# Designing a minibinder for stringent starvation protein B

This site on stringent starvation protein B from Campylobacterota poses a mixed chemical problem. A strand edge offers backbone hydrogen bonds, while nonpolar side chains lie among polar and acidic ones. A binder must cover the greasy surface while compensating polar groups for the water they lose.

Target sequence: MTMNLFQTAQYRTLMKEHIHKTIIYLFEQDQDFAIACETKHVTFDPELPAEIKETFNETVLFVISGYTFESAKINDEYFIFEAGFGSENFGSAVHVPLLAIKQIFVGEHPIVINLAESAIVPKQADKAKNSKAKNSMEALLNNPENKKLLKKKQ

Starting minibinder, 87 residues: SSPLADRVERIVRSVAEFTKALFPERSVLPINVVVPFDRRKGGKPRRQVQLPVNLPLDEDDEAAREAELRRLREAIERYEERVRREQ

Predicted complex (target, then binder):
Amino acid sequence: MTMNLFQTAQYRTLMKEHIHKTIIYLFEQDQDFAIACETKHVTFDPELPAEIKETFNETVLFVISGYTFESAKINDEYFIFEAGFGSENFGSAVHVPLLAIKQIFVGEHPIVINLAESAIVPKQADKAKNSKAKNSMEALLNNPENKKLLKKKQ
Amino acid sequence: SSPLADRVERIVRSVAEFTKALFPERSVLPINVVVPFDRRKGGKPRRQVQLPVNLPLDEDDEAAREAELRRLREAIERYEERVRREQ
């Protein structure tokens, strides 16, 4: 990352809309695709068994085709699809925040590259009952413009 | 040879190239690859394979990177063969 150009609210809004519209276009064209995502922001309903969860790395590439493609839906915040995991094909609905999608591929071609930092998920985990805009507050406190600090942010 | 395995390999290479370009300090891309197969008649819906990959990113690690990608291709091919036999 060269600078904070890609950490601004304007860029995040632009990229989120771009991802959303691109995915809609691919579905309208009945076109299979793949998404590379930051795993830490992906959630599963029902939650995956621990032994499967232990095998997950920092990045997950989902190939969106077949049943996964046909089950998919998208809203302003999430791309959602059904997938099976592990040797028993444990079924789960996968929820991917749009900004957690870092690349979108058609065939081998990257057609979207998301340069926004994904420090939008707050770490104030126990505030679920008082939950509101806690995500935005944690992102501000983590200041994604400090690229070396984007870990925790990262 | 498997067109699916080839496609997945090329995508993983592309993710690796972008990851290294964006984060030059990274030496490894730890990535899971989740590949669906179409439902078989009489089988479970949502046939998928999930493969953990730890892909070396540095130029000095070309042999290790190629070995990891070969393991990924072979794993996809083995799963495709298993699915085909169950049909």

All structures and binding changes here are computed predictions, not experimental observations. Each candidate makes replacements in the parent, the best design so far. Residues belong to the binder unless marked as the target's.

## Helix 1 and the strands

What does S14->N do in helix 1, where serine rests against target F105?

Result: Predicted affinity increases, and this becomes the parent. N14 keeps that contact and hydrogen-bonds to the backbone of target E108, probably because its amide reaches farther than a hydroxyl.

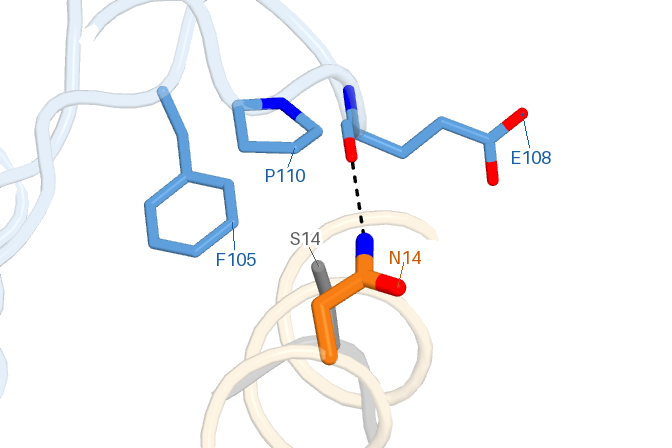
S14->N with target F105, E108 and P110; the old side chain is gray, the new one orange and target residues blue. The close-ups each come from a single predicted structure, whose polar contacts are dashed; the text counts only contacts that most of the models share.

In strand 1, V33 lies against target L61. How does V33->W fare?

Result: The candidate is predicted to bind far more weakly and is dropped. No reliable bound arrangement emerges, so crowding by the large indole is only a possible explanation.

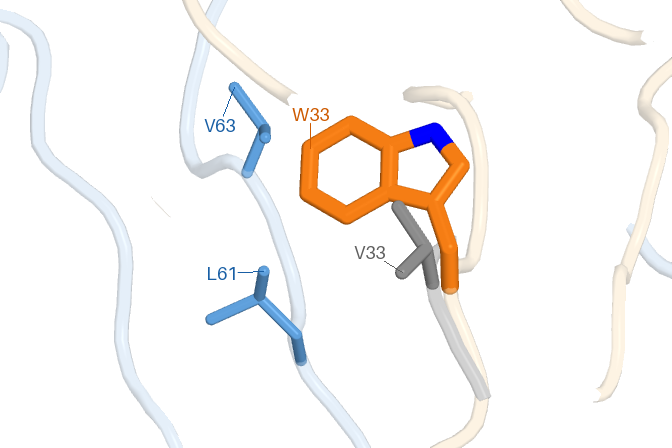
V33->W with target L61 and V63.

Q48 in strand 2 hydrogen-bonds to target T68 and touches target A83 and G84. What follows from Q48->S?

Result: Tighter binding is predicted, and serine is kept. It hydrogen-bonds to target Y67 and the target G84 backbone, while its own backbone bonds to target N89. The shorter side chain may let these surfaces settle closer.

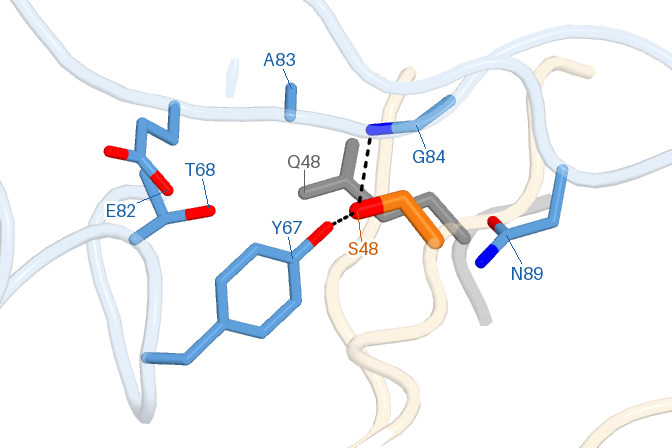
Q48->S with target Y67, T68, G84 and N89.

I31 touches target T59, N32 pairs with the backbone of target T59 and L61, and Q50 contacts target T55, F56 and F85. What does I31->L/N32->P/Q50->N do?

Result: Predicted affinity decreases sharply, so the parent stays. P32 loses hydrogen bonds to the backbone of target T55, N57 and T59, and N50 leaves target F56. Proline's lack of a backbone NH is a plausible cause, though it is not tested alone.

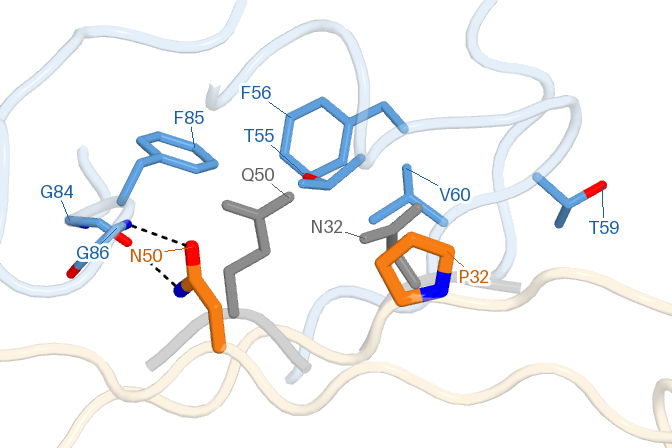
N32->P/Q50->N with target T55, F56, T59 and F85.

V34 pairs with the backbone of target L61 and V63 and nestles against target F62 and F85. What happens with V34->A?

Result: This candidate is predicted to bind more weakly and is set aside. Alanine preserves the pairing but loses target F85, suggesting that nonpolar bulk matters here.

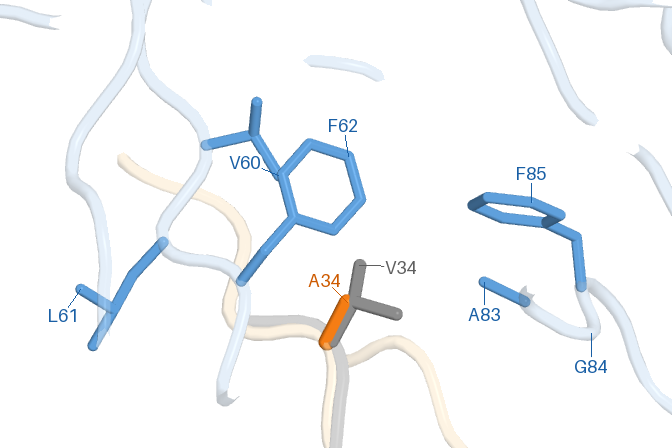
V34->A with target L61, F62 and F85.

## Strand 1 and its surroundings

L29 only grazes target T59. How does L29->A compare?

Result: Predicted affinity is essentially unchanged, and leucine stays. Alanine makes no lasting target contact, but there seems little to lose.

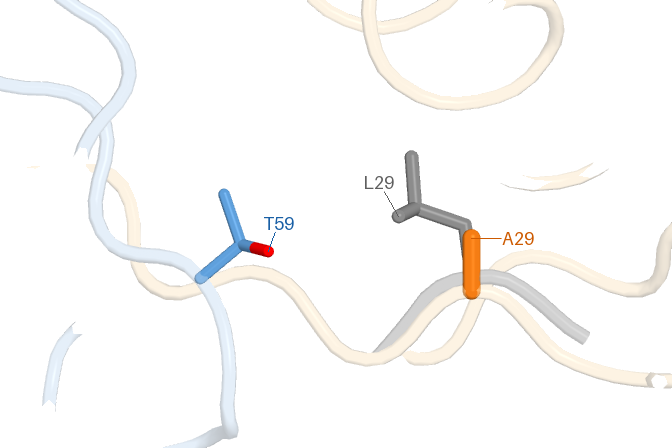
L29->A with target T59.

Helix residue L22 touches target M1 and L115, V33 meets target L61, and loop residue D38 brushes target G66 and Y67. What about L22->F/V33->L/D38->S?

Result: Weaker binding is predicted, and the parent stands. F22 scarcely reaches target L115, while L33 and S38 keep similar contacts. Lost packing at position 22 may contribute.

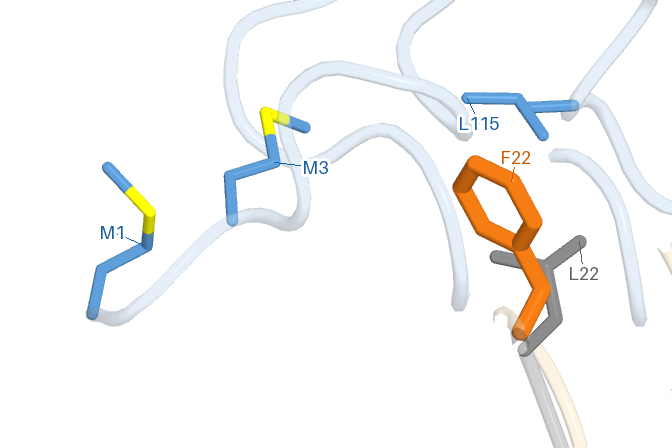
L22->F with target M1, M3 and L115.

Helix residue I11 sits against target L61 and F105, N32 pairs with the target strand, and loop residue P45 has no stable partner. How does I11->R/N32->T/P45->E fare?

Result: The candidate is predicted to bind more tightly and becomes the parent. R11 retains the packing, adds target A34 and hydrogen-bonds to the target G107 backbone, as suits a long aliphatic stem with a polar tip. T32 preserves the strand pairing, and E45 skims target Y67 and N89. Their separate contributions are unknown.

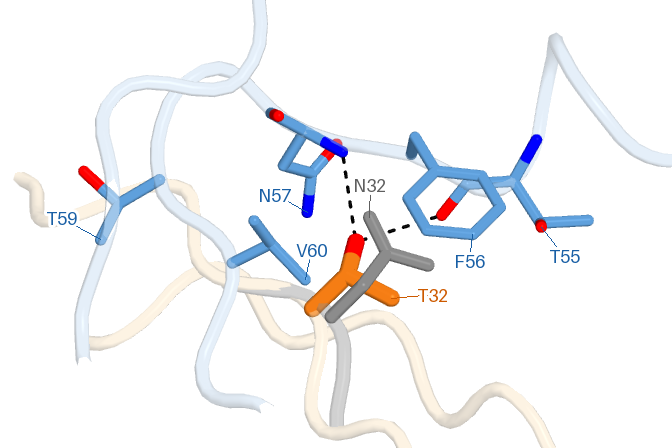
N32->T with target T55, F56, N57 and T59.

Helix residue V15 touches target F105, V33 target L61, and loop residue R46 target Y67. What does V15->T/V33->W/R46->Y bring?

Result: A large decrease in predicted affinity rules it out. Y46 spreads onto target A83, G84 and G91, and W33 reaches target V63, but T15 makes only faint contacts. Tryptophan is the likeliest culprit, given its effect alone.

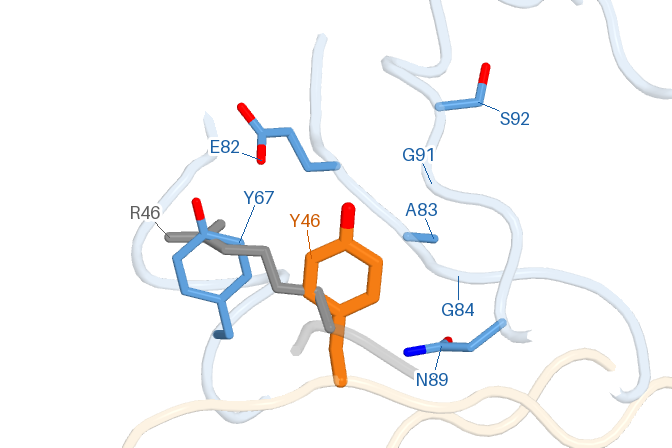
R46->Y with target Y67, A83, G84, N89 and G91.

## The helix face and strand 2

Helix residue R7 touches target G107, D38 bonds to the target Y67 backbone, and Q50 contacts target F56, F85 and G86. What follows from R7->M/D38->E/Q50->P?

Result: Predicted binding stays about level, and the parent is retained. M7 adds target E108, E38 loses target Y67, and P50 keeps only target F56. Gains and losses may cancel.

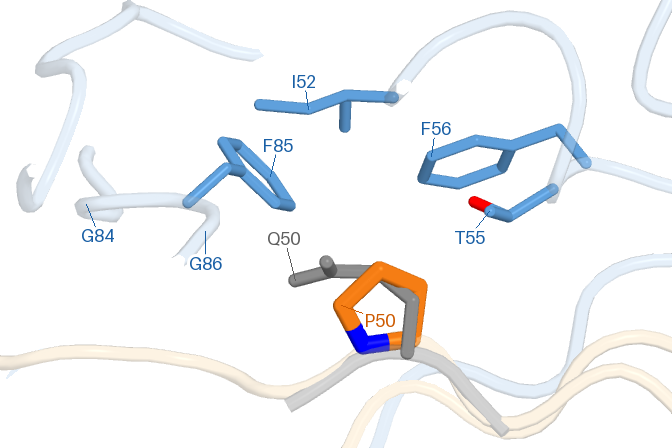
Q50->P with target F56, F85 and G86.

Loop residue F23 lightly brushes target E117. What does F23->R do?

Result: Predicted affinity holds roughly steady, so phenylalanine remains. Despite the opposite charge nearby, arginine finds no persistent partner on the target.

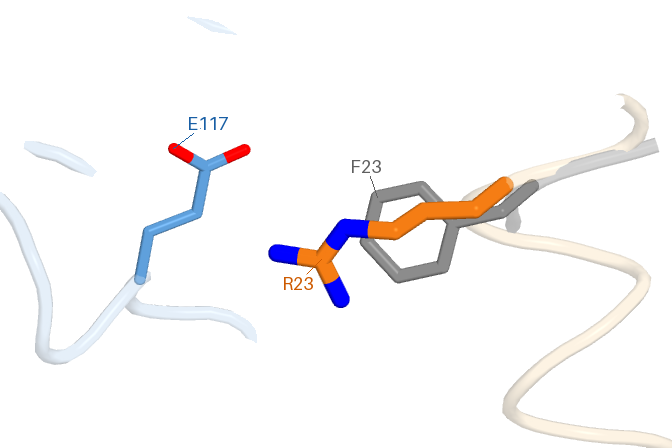
F23->R with target E117.

R7 meets target G107, helix residue F18 leans on target I113, and Q50 lies against target F56 and F85. How does R7->M/F18->H/Q50->V compare?

Result: Predicted affinity increases, and all three replacements carry forward. M7 keeps its contact, H18 touches target Q103, and V50 retains both aromatic partners. Histidine may suit its polar neighbour and valine the rings, but neither effect is isolated.

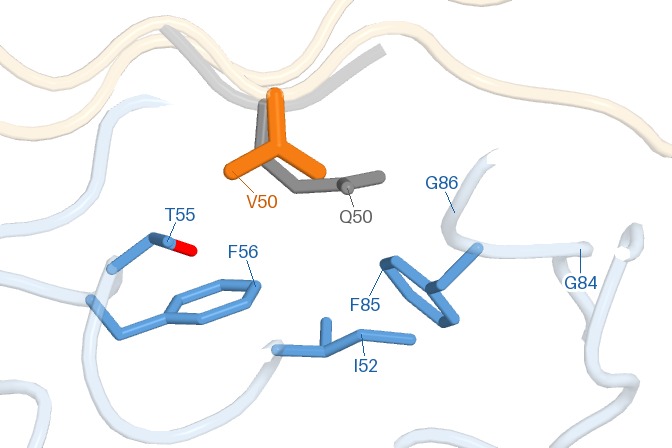
Q50->V with target T55, F56 and F85.

H18 now touches target Q103, I31 target N57 and T59, and loop residue R47 target N89. What happens with H18->Y/I31->T/R47->Q?

Result: Much weaker binding is predicted, and the candidate is discarded. Those contacts persist, while Y18 adds target I113 and Q47 bonds to the target G86 backbone. Although P52 loses target T55, the contacts do not explain so large a drop.

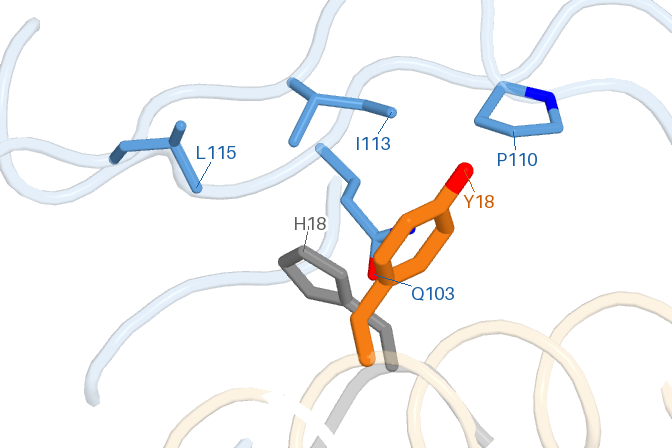
H18->Y with target Q103, P110 and I113.

## The ends of strand 1

Loop residue R26 forms a salt bridge with target E58, P36 rests on target V63, and loop residue R40 grazes target G66. What does R26->K/P36->N/R40->E do?

Result: Predicted affinity decreases, leaving the parent in place. K26 keeps the salt bridge, N36 trades target V63 for target T68, and E40 has no regular partner. R39 and K41 also lose contacts with target S65 and D30, respectively, so the loop may have shifted.

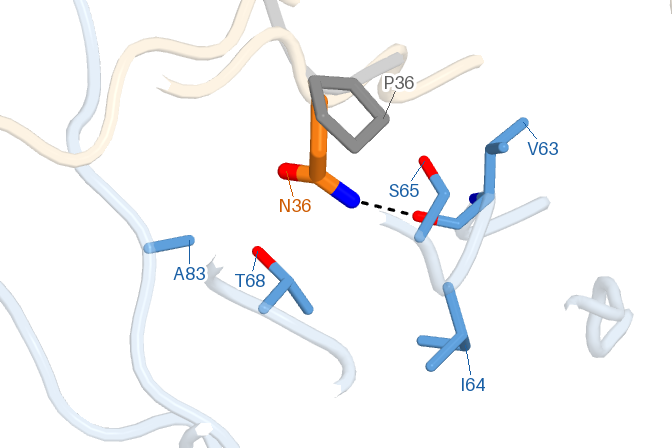
P36->N with target V63, S65 and T68.

P30 lies against target N57 and E58 and pairs with the backbone of target E58 and T59. How does P30->I fare?

Result: It is predicted to bind more weakly, and proline stays. The backbone bond to target E58 disappears, as does the bond from I31 to target N57. Proline's rigid ring may hold this stretch in position.

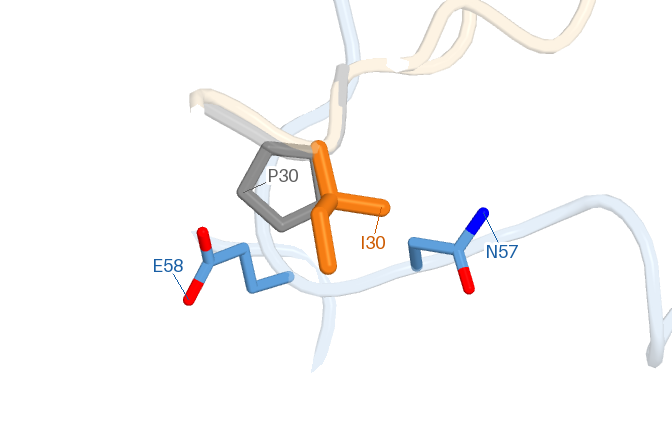
P30->I with target N57 and E58.

## The whole interface

The best design carries R7->M/I11->R/S14->N/F18->H/N32->T/P45->E/Q48->S/Q50->V. It is predicted to bind far more tightly than the start, with a confidently modelled interface.

Final sequence: SSPLADMVERRVRNVAEHTKALFPERSVLPITVVVPFDRRKGGKERRSVVLPVNLPLDEDDEAAREAELRRLREAIERYEERVRREQ

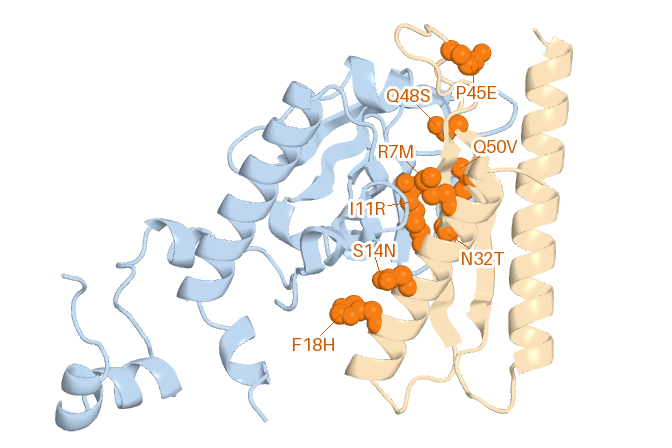
The final complex, with the target pale blue, the binder pale orange and side chains that differ from the start as orange spheres.

The predictions favor a strand at positions 30–34 that pairs with the backbone of target E58–V63. It does best with proline at 30, a residue with a backbone NH at 32, and valines at 33 and 34. On helix 1, they favor asparagine at 14, with R11 and V15 alongside it over target F105. On strand 2, they favor a small polar serine at 48 beside target G84, and accommodate valine at 50 against target F56 and F85. Support for R11, T32, H18 and V50 comes only from combined replacements.

The predictions argue against tryptophan at 33, alanine at 34, isoleucine at 30 and, less certainly, proline at 32. The replacements tried at peripheral positions 23 and 29 make little predicted difference.